Review of minibinder variants against a DUF6879 domain-containing protein

The target was a DUF6879 domain-containing protein from Actinomycetes, or possibly one domain of it, with this sequence: MLVGEDFGRLFEEFERTAFRLETLDEYDIDEEREEIERFLSGGDMGPEWADNPWVRSMTDQGKQVSRVHVLRSPLTDYLRYELSAYPGNVTAGETIGIVDLSGQTVTGLPDHDFWIFDDRDVYRMHYTETGAFVGGELLPPQALAEYRGYRDQALSAAVPFVAYWERHR

The starting design was a 93-residue minibinder: MEREFFRIDLTDDEDFDERGRELLRRYLVWALAEPDGDDLSIRVVLFNPATGHSSFFKVRAPYDGRDAERTVFRAVKRKLLESYREHGRFVFR

Co-folded model of the target and the binder:
């Protein structure tokens, strides 16, 4: 499994596309706890926060970054914190879709996160029971067809983030 | 200067101890710098590939029109190092 700098290098070196499926209601990241607490105390994640340099660097190079976030409403405090940052990602050029399982039945989605780079390399993300990151597992090439199917189903079921956020912010 | 992106790599920086460098390896760090009067306004993202999430902070640095990369690097390093020394982790603001 890849972790740290070796895993991070994938996010600079992909050639054309990076797609993420995101499925957890919360991730256990020590470094986010104080930022989350500031958000919950009335801190503003406004538009000036709003131009993600990683996404901007990728899209300036002509690469595409996209994600679908699978969640349930009503939004938890953690999810409100997380989604409040997404306008900056969208402004920088990321395509973000939301699948809200509270309002629809969707079959054919996995119960885990993954990345697909260049419509070719599939990394399954591993977390502990509490949401702490364990590593990214490069899957065999034979898994690609299955994970393309998960991506296509997620994209088909998703609404654009901007429309979702207007209704739920 | 015009608006410019910088990759910030502190993972071998000797002012951090080994634990601090290990924490830095969890993130990809970029900065977007723009002129603002006599300063650079620097928006920093720490992207966590493990979650696909970003954390953010801003710094300002005086800028005389020369060596923007060095100016940005020093300002971002100073902020991260102060946070790490005070808290044993990065505290984003």
């Amino acid at each position: 499994m890849l972790v740290g700098e070796d895993f991070g290098r994938l996010f600079e070196e992909f050639e054309r596309t990076a797609f993420r499926l995101e499925t957890l209601d919360e991730y256990d990241i020590d470094e986010e706890r104080e930022e989350i607490e500031r958000f919950l105390s009335g801190g503003d994640m406004g538009p000036e926060w709003a131009d993600n340099p990683w996404v901007r660097s990728m899209t300036d190079q002509g690469k595409q970054v996209s994600r679908v976030h699978v969640l349930r409403s009503p939004l938890t405090d953690y999810l409100r914190y997380e989604l409040s940052a997404y306008p900056g990602n969208v402004t920088a050029g990321e395509t973000i879709g939301i699948v809200d399982l509270s309002g629809q039945t969707v079959t054919g989605l996995p119960d885990h996160d993954f990345w697909i780079f260049d419509d070719r390399d599939v990394y399954r993300m591993h977390y502990t029971e509490t949401g702490a990151f364990v590593g990214g597992e490069l899957l065999p090439p034979q898994a690609l067809a299955e994970y393309r199917g998960y991506r296509d189903q997620a994209l088909s079921a998703a609404v654009p983030f901007v429309a979702y956020w207007e209704r739920h912010r | 200067m015009e608006r410019e992106f910088f990759r910030i790599d502190l993972t071998d920086d000797e002012d951090f101890d080994e634990r601090g460098r290990e924490l830095l390896r969890r993130y990809l760090v970029w900065a977007l710098a723009e002129p603002d009067g006599d300063d650079l306004s620097i928006r920093v993202v720490l992207f966590n590939p493990a979650t696909g999430h970003s954390s953010f902070f801003k710094v300002r640095a005086p800028y005389d029109g020369r060596d923007a990369e060095r100016t940005v690097f020093r300002a971002v390093k100073r902020k991260l190092l102060e946070s790490y020394r005070e808290h044993g982790r990065f505290v984003f603001r």

Every gain, loss and unchanged result described here is a computational estimate, as are the structures, and none was measured.

The first variant, H53K, was predicted to leave binding about where it was. It replaced a histidine in the binder's fourth strand with a longer, more flexible side chain carrying a positive charge. Neither version could be placed on the target with confidence, so there were no reliable contacts to compare. The starting design remained the current lead.

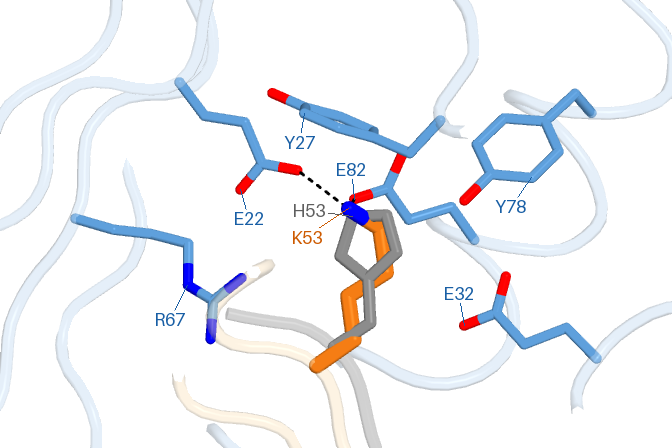
Binder mutation H53K, with the old side chain in gray, the new one in orange and target residues including E22, Y27, E32, Y78 and E82 in blue. These views use one predicted model apiece and draw its polar contacts as dashes; the description keeps to bonds found in a majority of the models.

N48L, in the binder's third strand, also made little difference to the calculation. Leucine is close to asparagine in size but has a hydrocarbon end in place of the polar amide. The binder's position on the target stayed uncertain with either residue, and the mutation was not kept.

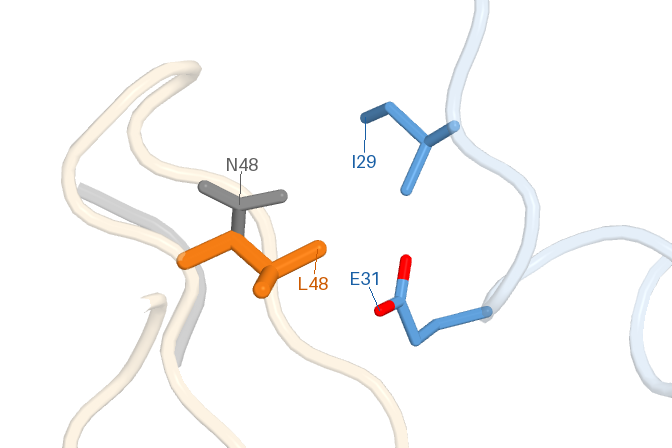
Binder mutation N48L, shown with target residues I29 and E31.

L28Y was expected to hurt binding. It put a larger aromatic side chain with a hydroxyl group in place of a leucine in the binder's second strand. Without a dependable model of either complex, the decline could not be traced to any contact, and the leucine stayed.

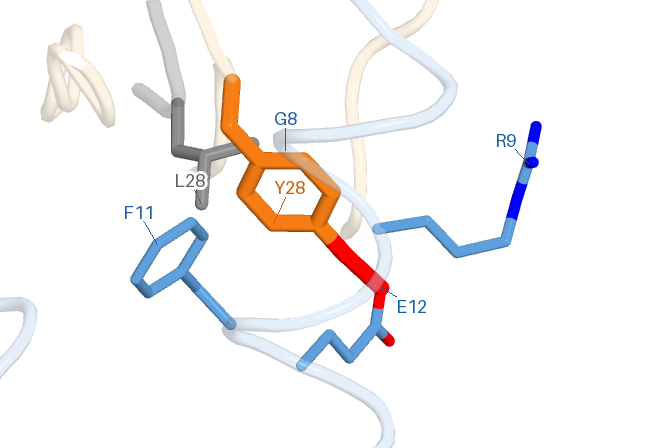
Binder mutation L28Y, shown with target residues G8, R9, F11 and E12.

The calculation disfavored T51E. This mutation exchanged a small, neutral threonine in a binder loop for a longer, negatively charged glutamate. The arrangement of the two proteins was again unresolved, leaving it unclear whether size, charge or loop shape was responsible. The starting design was still the current lead.

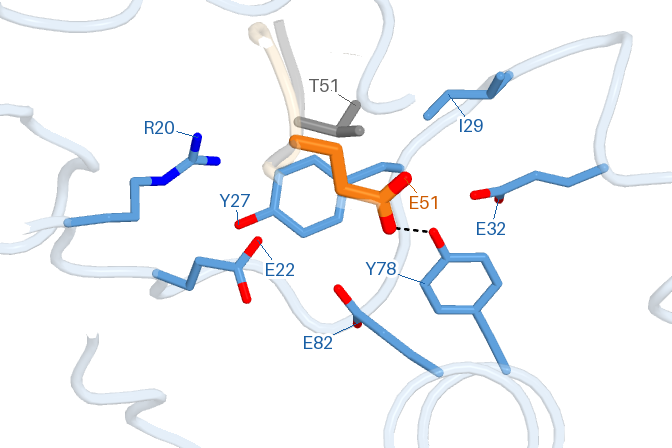
Binder mutation T51E, shown with target residues including R20, E22, Y27, I29 and E32.

W30Y was predicted to strengthen binding by a large margin. With tryptophan at this second-strand position the binder had no well-defined placement, whereas with tyrosine it settled onto the target. Binder Y30 lay against target E12, P53, W54 and S57 and formed a hydrogen bond with E12. Tyrosine offers a flat ring suited to proline and tryptophan neighbors, along with a hydroxyl that can donate to a carboxylate, and that combination probably matched this partly nonpolar, partly acidic patch. The variant became the current lead.

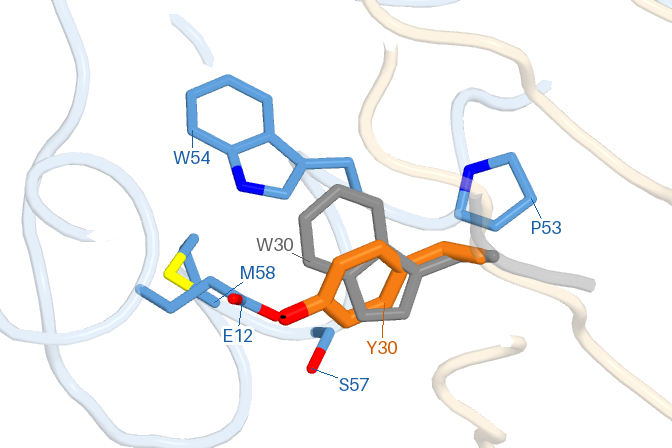
Binder mutation W30Y, shown with target residues E12, P53, W54, S57 and M58.

With K58A, the modelled interface improved further. The lysine, in the binder's fourth strand, had only grazed target E48 and formed no salt bridge with it despite their opposite charges. Alanine rested against E48 more fully, which suggests that a short side chain let the strand sit more snugly there. A salt bridge between binder R89 and target E34 was lost elsewhere, without cancelling the benefit. K58A was carried forward, making W30Y/K58A the current lead.

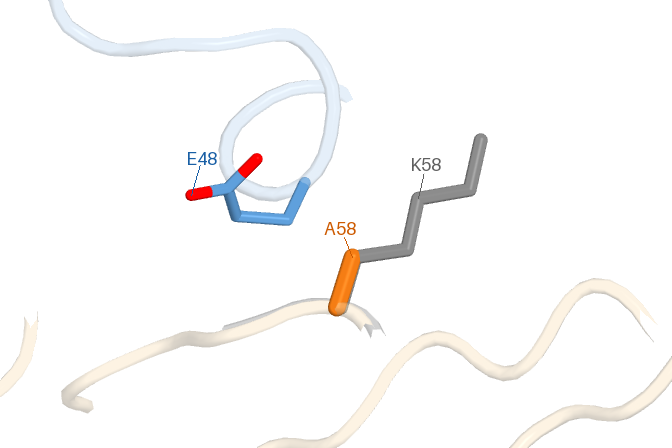
Binder mutation K58A, shown with target residue E48.

F5K was expected neither to help nor to hurt appreciably. In the binder's first strand, phenylalanine had contacted target R56, S57 and D60, and lysine kept those neighbors while adding a salt bridge to D60. Elsewhere, binder L32 met target D51 and binder R89 regained its pairing with target E34, but binder R43 lost its salt bridge to target D51. The new ion pairs may have been worth little because charged groups give up favorable interactions with water to form them. The current lead was unchanged.

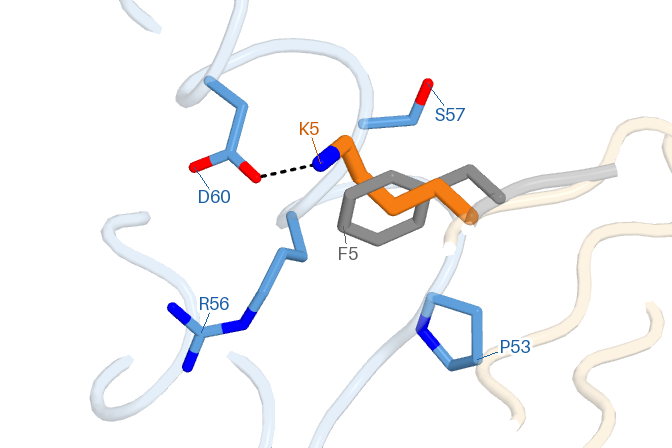
Binder mutation F5K, shown with target residues P53, R56, S57 and D60.

Predicted binding held steady with R93A. This residue, at the end of the binder's terminal loop, made only glancing contact with target R38 as either arginine or alanine. Removing a positive charge near another might seem useful, but the position was probably too loosely engaged for it to matter. The mutation was not adopted.

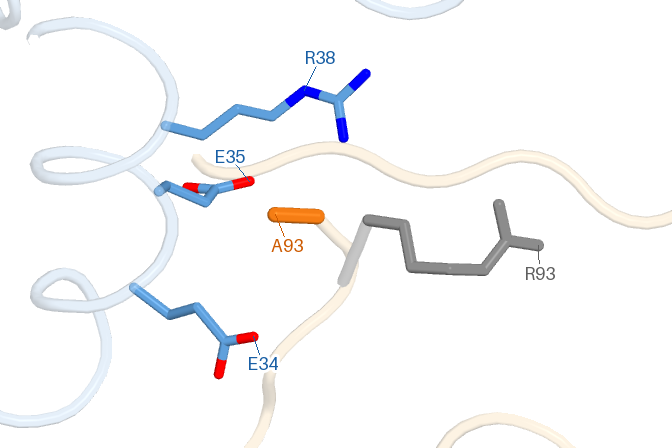
Binder mutation R93A, shown with target residues E34, E35 and R38.

R3L came out roughly level with the current lead in the calculation. The arginine, in a loop near the binder's N terminus, had formed a salt bridge with target D60 while lying close to the like charge of target R56. Leucine made no lasting contact, so an attraction and a repulsion disappeared together and may have offset each other. Farther away, the bridge from binder R89 to target E34 returned, while binder H53 lost its hydrogen bond and packing with target Y78. The binder retained R3.

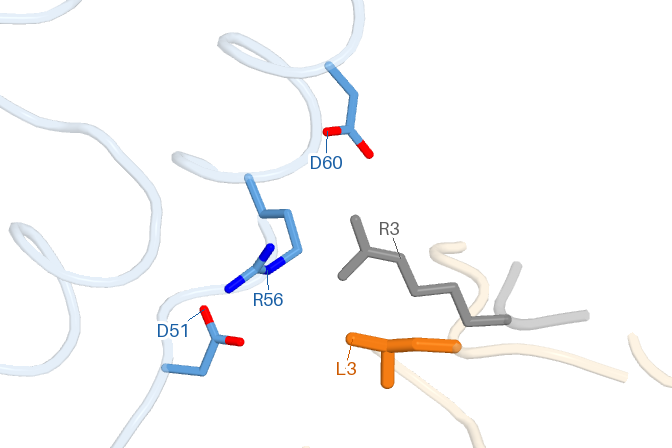
Binder mutation R3L, shown with target residues D51, R56 and D60.

The L28F variant was expected to be a much weaker binder. Phenylalanine touched the same target residues as leucine, G8, F11 and E12, so the immediate contacts did not explain the drop. There were changes around it, however: binder T11 lost its hydrogen bond to target E5, and binder Y30 lost contact with target S57. Binder F5 gained contact with target P53, and binder D9 no longer sat near the like charge of target E5, but these did not compensate. A plausible reading is that the rigid ring fitted poorly against the target helix and displaced nearby parts of the binder, which would also agree with the result for L28Y. The variant was set aside.

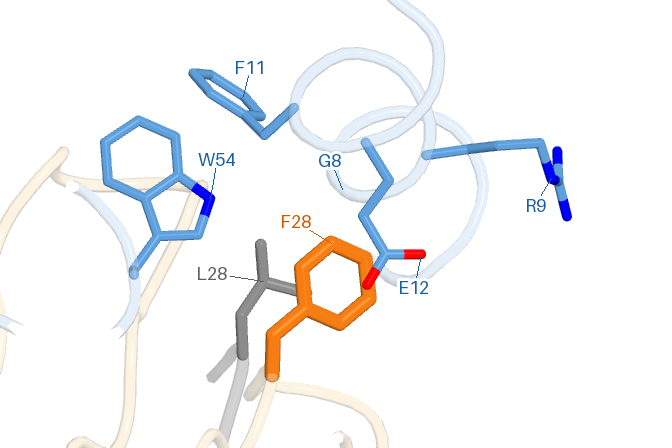
Binder mutation L28F, shown with target residues G8, R9, F11, E12 and W54.

N48R had essentially no effect on predicted binding. Asparagine had only brushed target I29 and E32, whereas the longer arginine lay against both and formed a salt bridge with E32. In addition, binder Y30 reached target M58, binder H53 hydrogen-bonded to target E32, and binder R89 paired with target E34. The contacts did not reveal why these additions brought no benefit. As with N48L, the position appeared tolerant of change, and the current lead kept its asparagine.

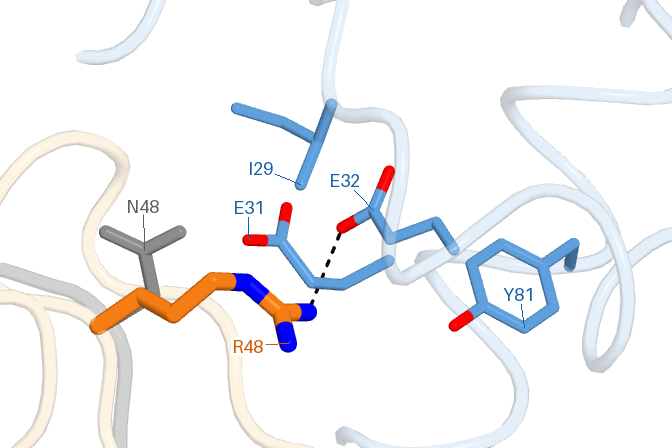
Binder mutation N48R, shown with target residues I29, E31, E32 and Y81.

Y30W restored the original tryptophan, now alongside K58A, and the modelled interface deteriorated. Tryptophan still lay against target E12, P53 and W54, but the hydrogen bond to E12 and the contact with S57 were gone. Binder L28 also lost touch with target E12, as did binder R43 with target E48. New backbone hydrogen bonds from binder P49 and A50 to target R20, and a contact between binder F47 and target W115, did not make up the difference. This supported the inference that tyrosine's shape and hydroxyl mattered beyond simply supplying an aromatic surface. The binder kept Y30.

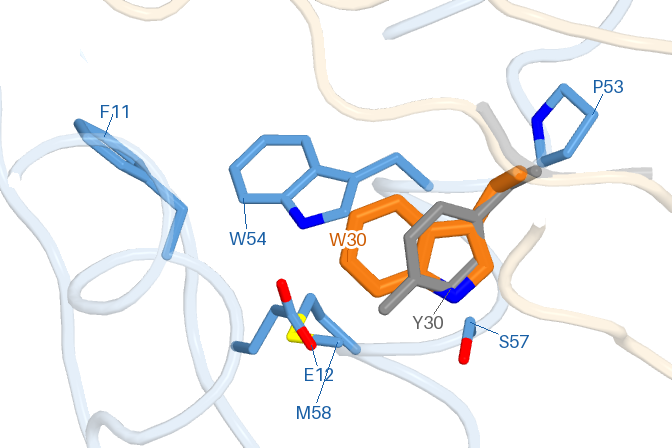
Binder mutation Y30W, shown with target residues including E12, P53, W54 and S57.

The calculation was largely indifferent to R3W. Like leucine before it, tryptophan found no stable partner on the target, and it removed both the salt bridge with target D60 and the proximity of like charges at target R56. Even a large hydrophobic side chain seemed to have nothing useful to reach from this loop. The current lead remained W30Y/K58A.

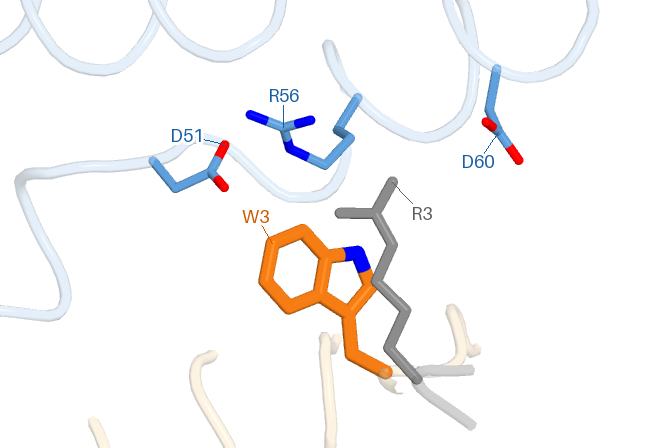
Binder mutation R3W, shown with target residues D51, R56 and D60.

F5V was expected to help binding. Where phenylalanine had extended across target R56, S57 and D60, valine sat against P53 and R56. Binder L32 also gained contact with target D51 and R56, and binder D9 was no longer close to the like charge of target E5, although binder R43 lost its salt bridge to target D51. Valine is compact and well suited to a strand, and it may have allowed this part of the sheet to fit more closely against the start of the target helix. That would be consistent with the neutral result for lysine, which was long and kept phenylalanine's neighbors. F5V joined the current lead.

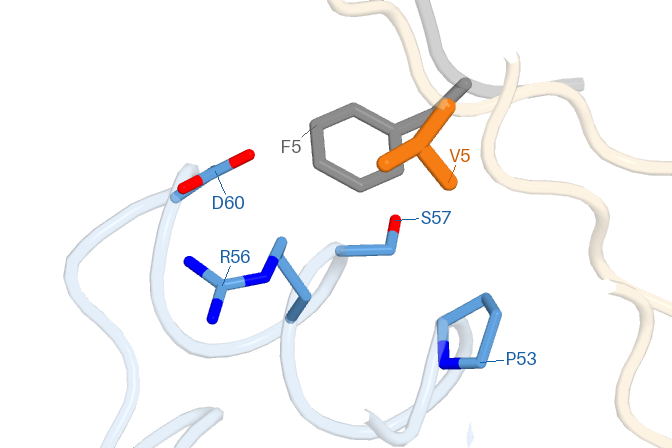
Binder mutation F5V, shown with target residues P53, R56, S57 and D60.

A31S was predicted to bind about as well as the current lead. Alanine and serine at this second-strand position each made only marginal contact with target P53, and the added hydroxyl found no hydrogen-bond partner on the target. Binder V5 lost its contact with target P53 at no clear cost, suggesting that this contact alone did not account for valine's advantage. The mutation was not carried forward.

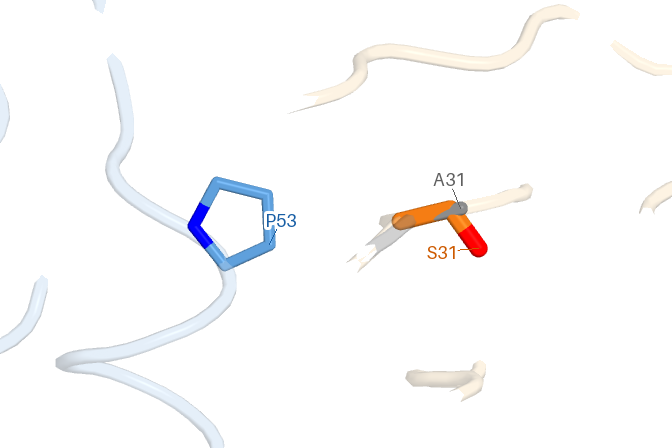
Binder mutation A31S, shown with target residue P53.

The best design overall was F5V/W30Y/K58A, which had a confidently modelled interface and was expected to be a far stronger binder than the starting design. Its sequence was: MEREVFRIDLTDDEDFDERGRELLRRYLVYALAEPDGDDLSIRVVLFNPATGHSSFFAVRAPYDGRDAERTVFRAVKRKLLESYREHGRFVFR

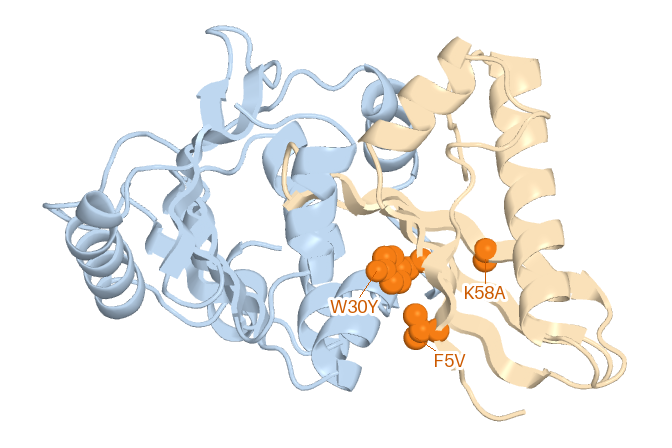
The whole final complex, with the target in pale blue, the binder in pale orange and the side chains changed by F5V/W30Y/K58A as orange spheres.

Taken together, the predictions favored a binder that laid well-fitted strand side chains over target F11, E12, P53 and W54. The clearest preferences were tyrosine at binder position 30, combining ring packing with a hydrogen bond to target E12, and leucine at position 28, against target F11 and E12. Smaller residues were favored at two other binder positions: valine at 5, beside target P53 and R56, and alanine at 58, beside target E48.

In the final model, binder L32, V45, F47, P49 and F56 extended the nonpolar contact surface, while binder R3, R7, R25 and R26 formed salt bridges with target D51, E12, E5 and E31, respectively. Of these binder positions only 3 was varied, and its arginine was dispensable in the earlier lead, so the value of the rest was inferred from structure alone. Binder A50, T51 and G52 made backbone hydrogen bonds to target Y127, R20 and R67. Next to them, binder H53 hydrogen-bonded to target E22, E32, Y78 and E82. That acidic neighborhood may explain the preference for threonine over glutamate at binder position 51, although positions 51 and 53 were varied only while the binder's placement was uncertain.

The predictions argued against aromatic residues at binder position 28, tryptophan at 30, glutamate at 51 and a return to lysine at 58 or phenylalanine at 5. They were indifferent to the substitutions tried at binder positions 3, 31, 48 and 93, and extra salt bridges from positions 5 and 48 brought no clear gain. Despite the many acidic residues at this site, they favored close side-chain fit and a well-placed tyrosine hydroxyl over additional positive charge.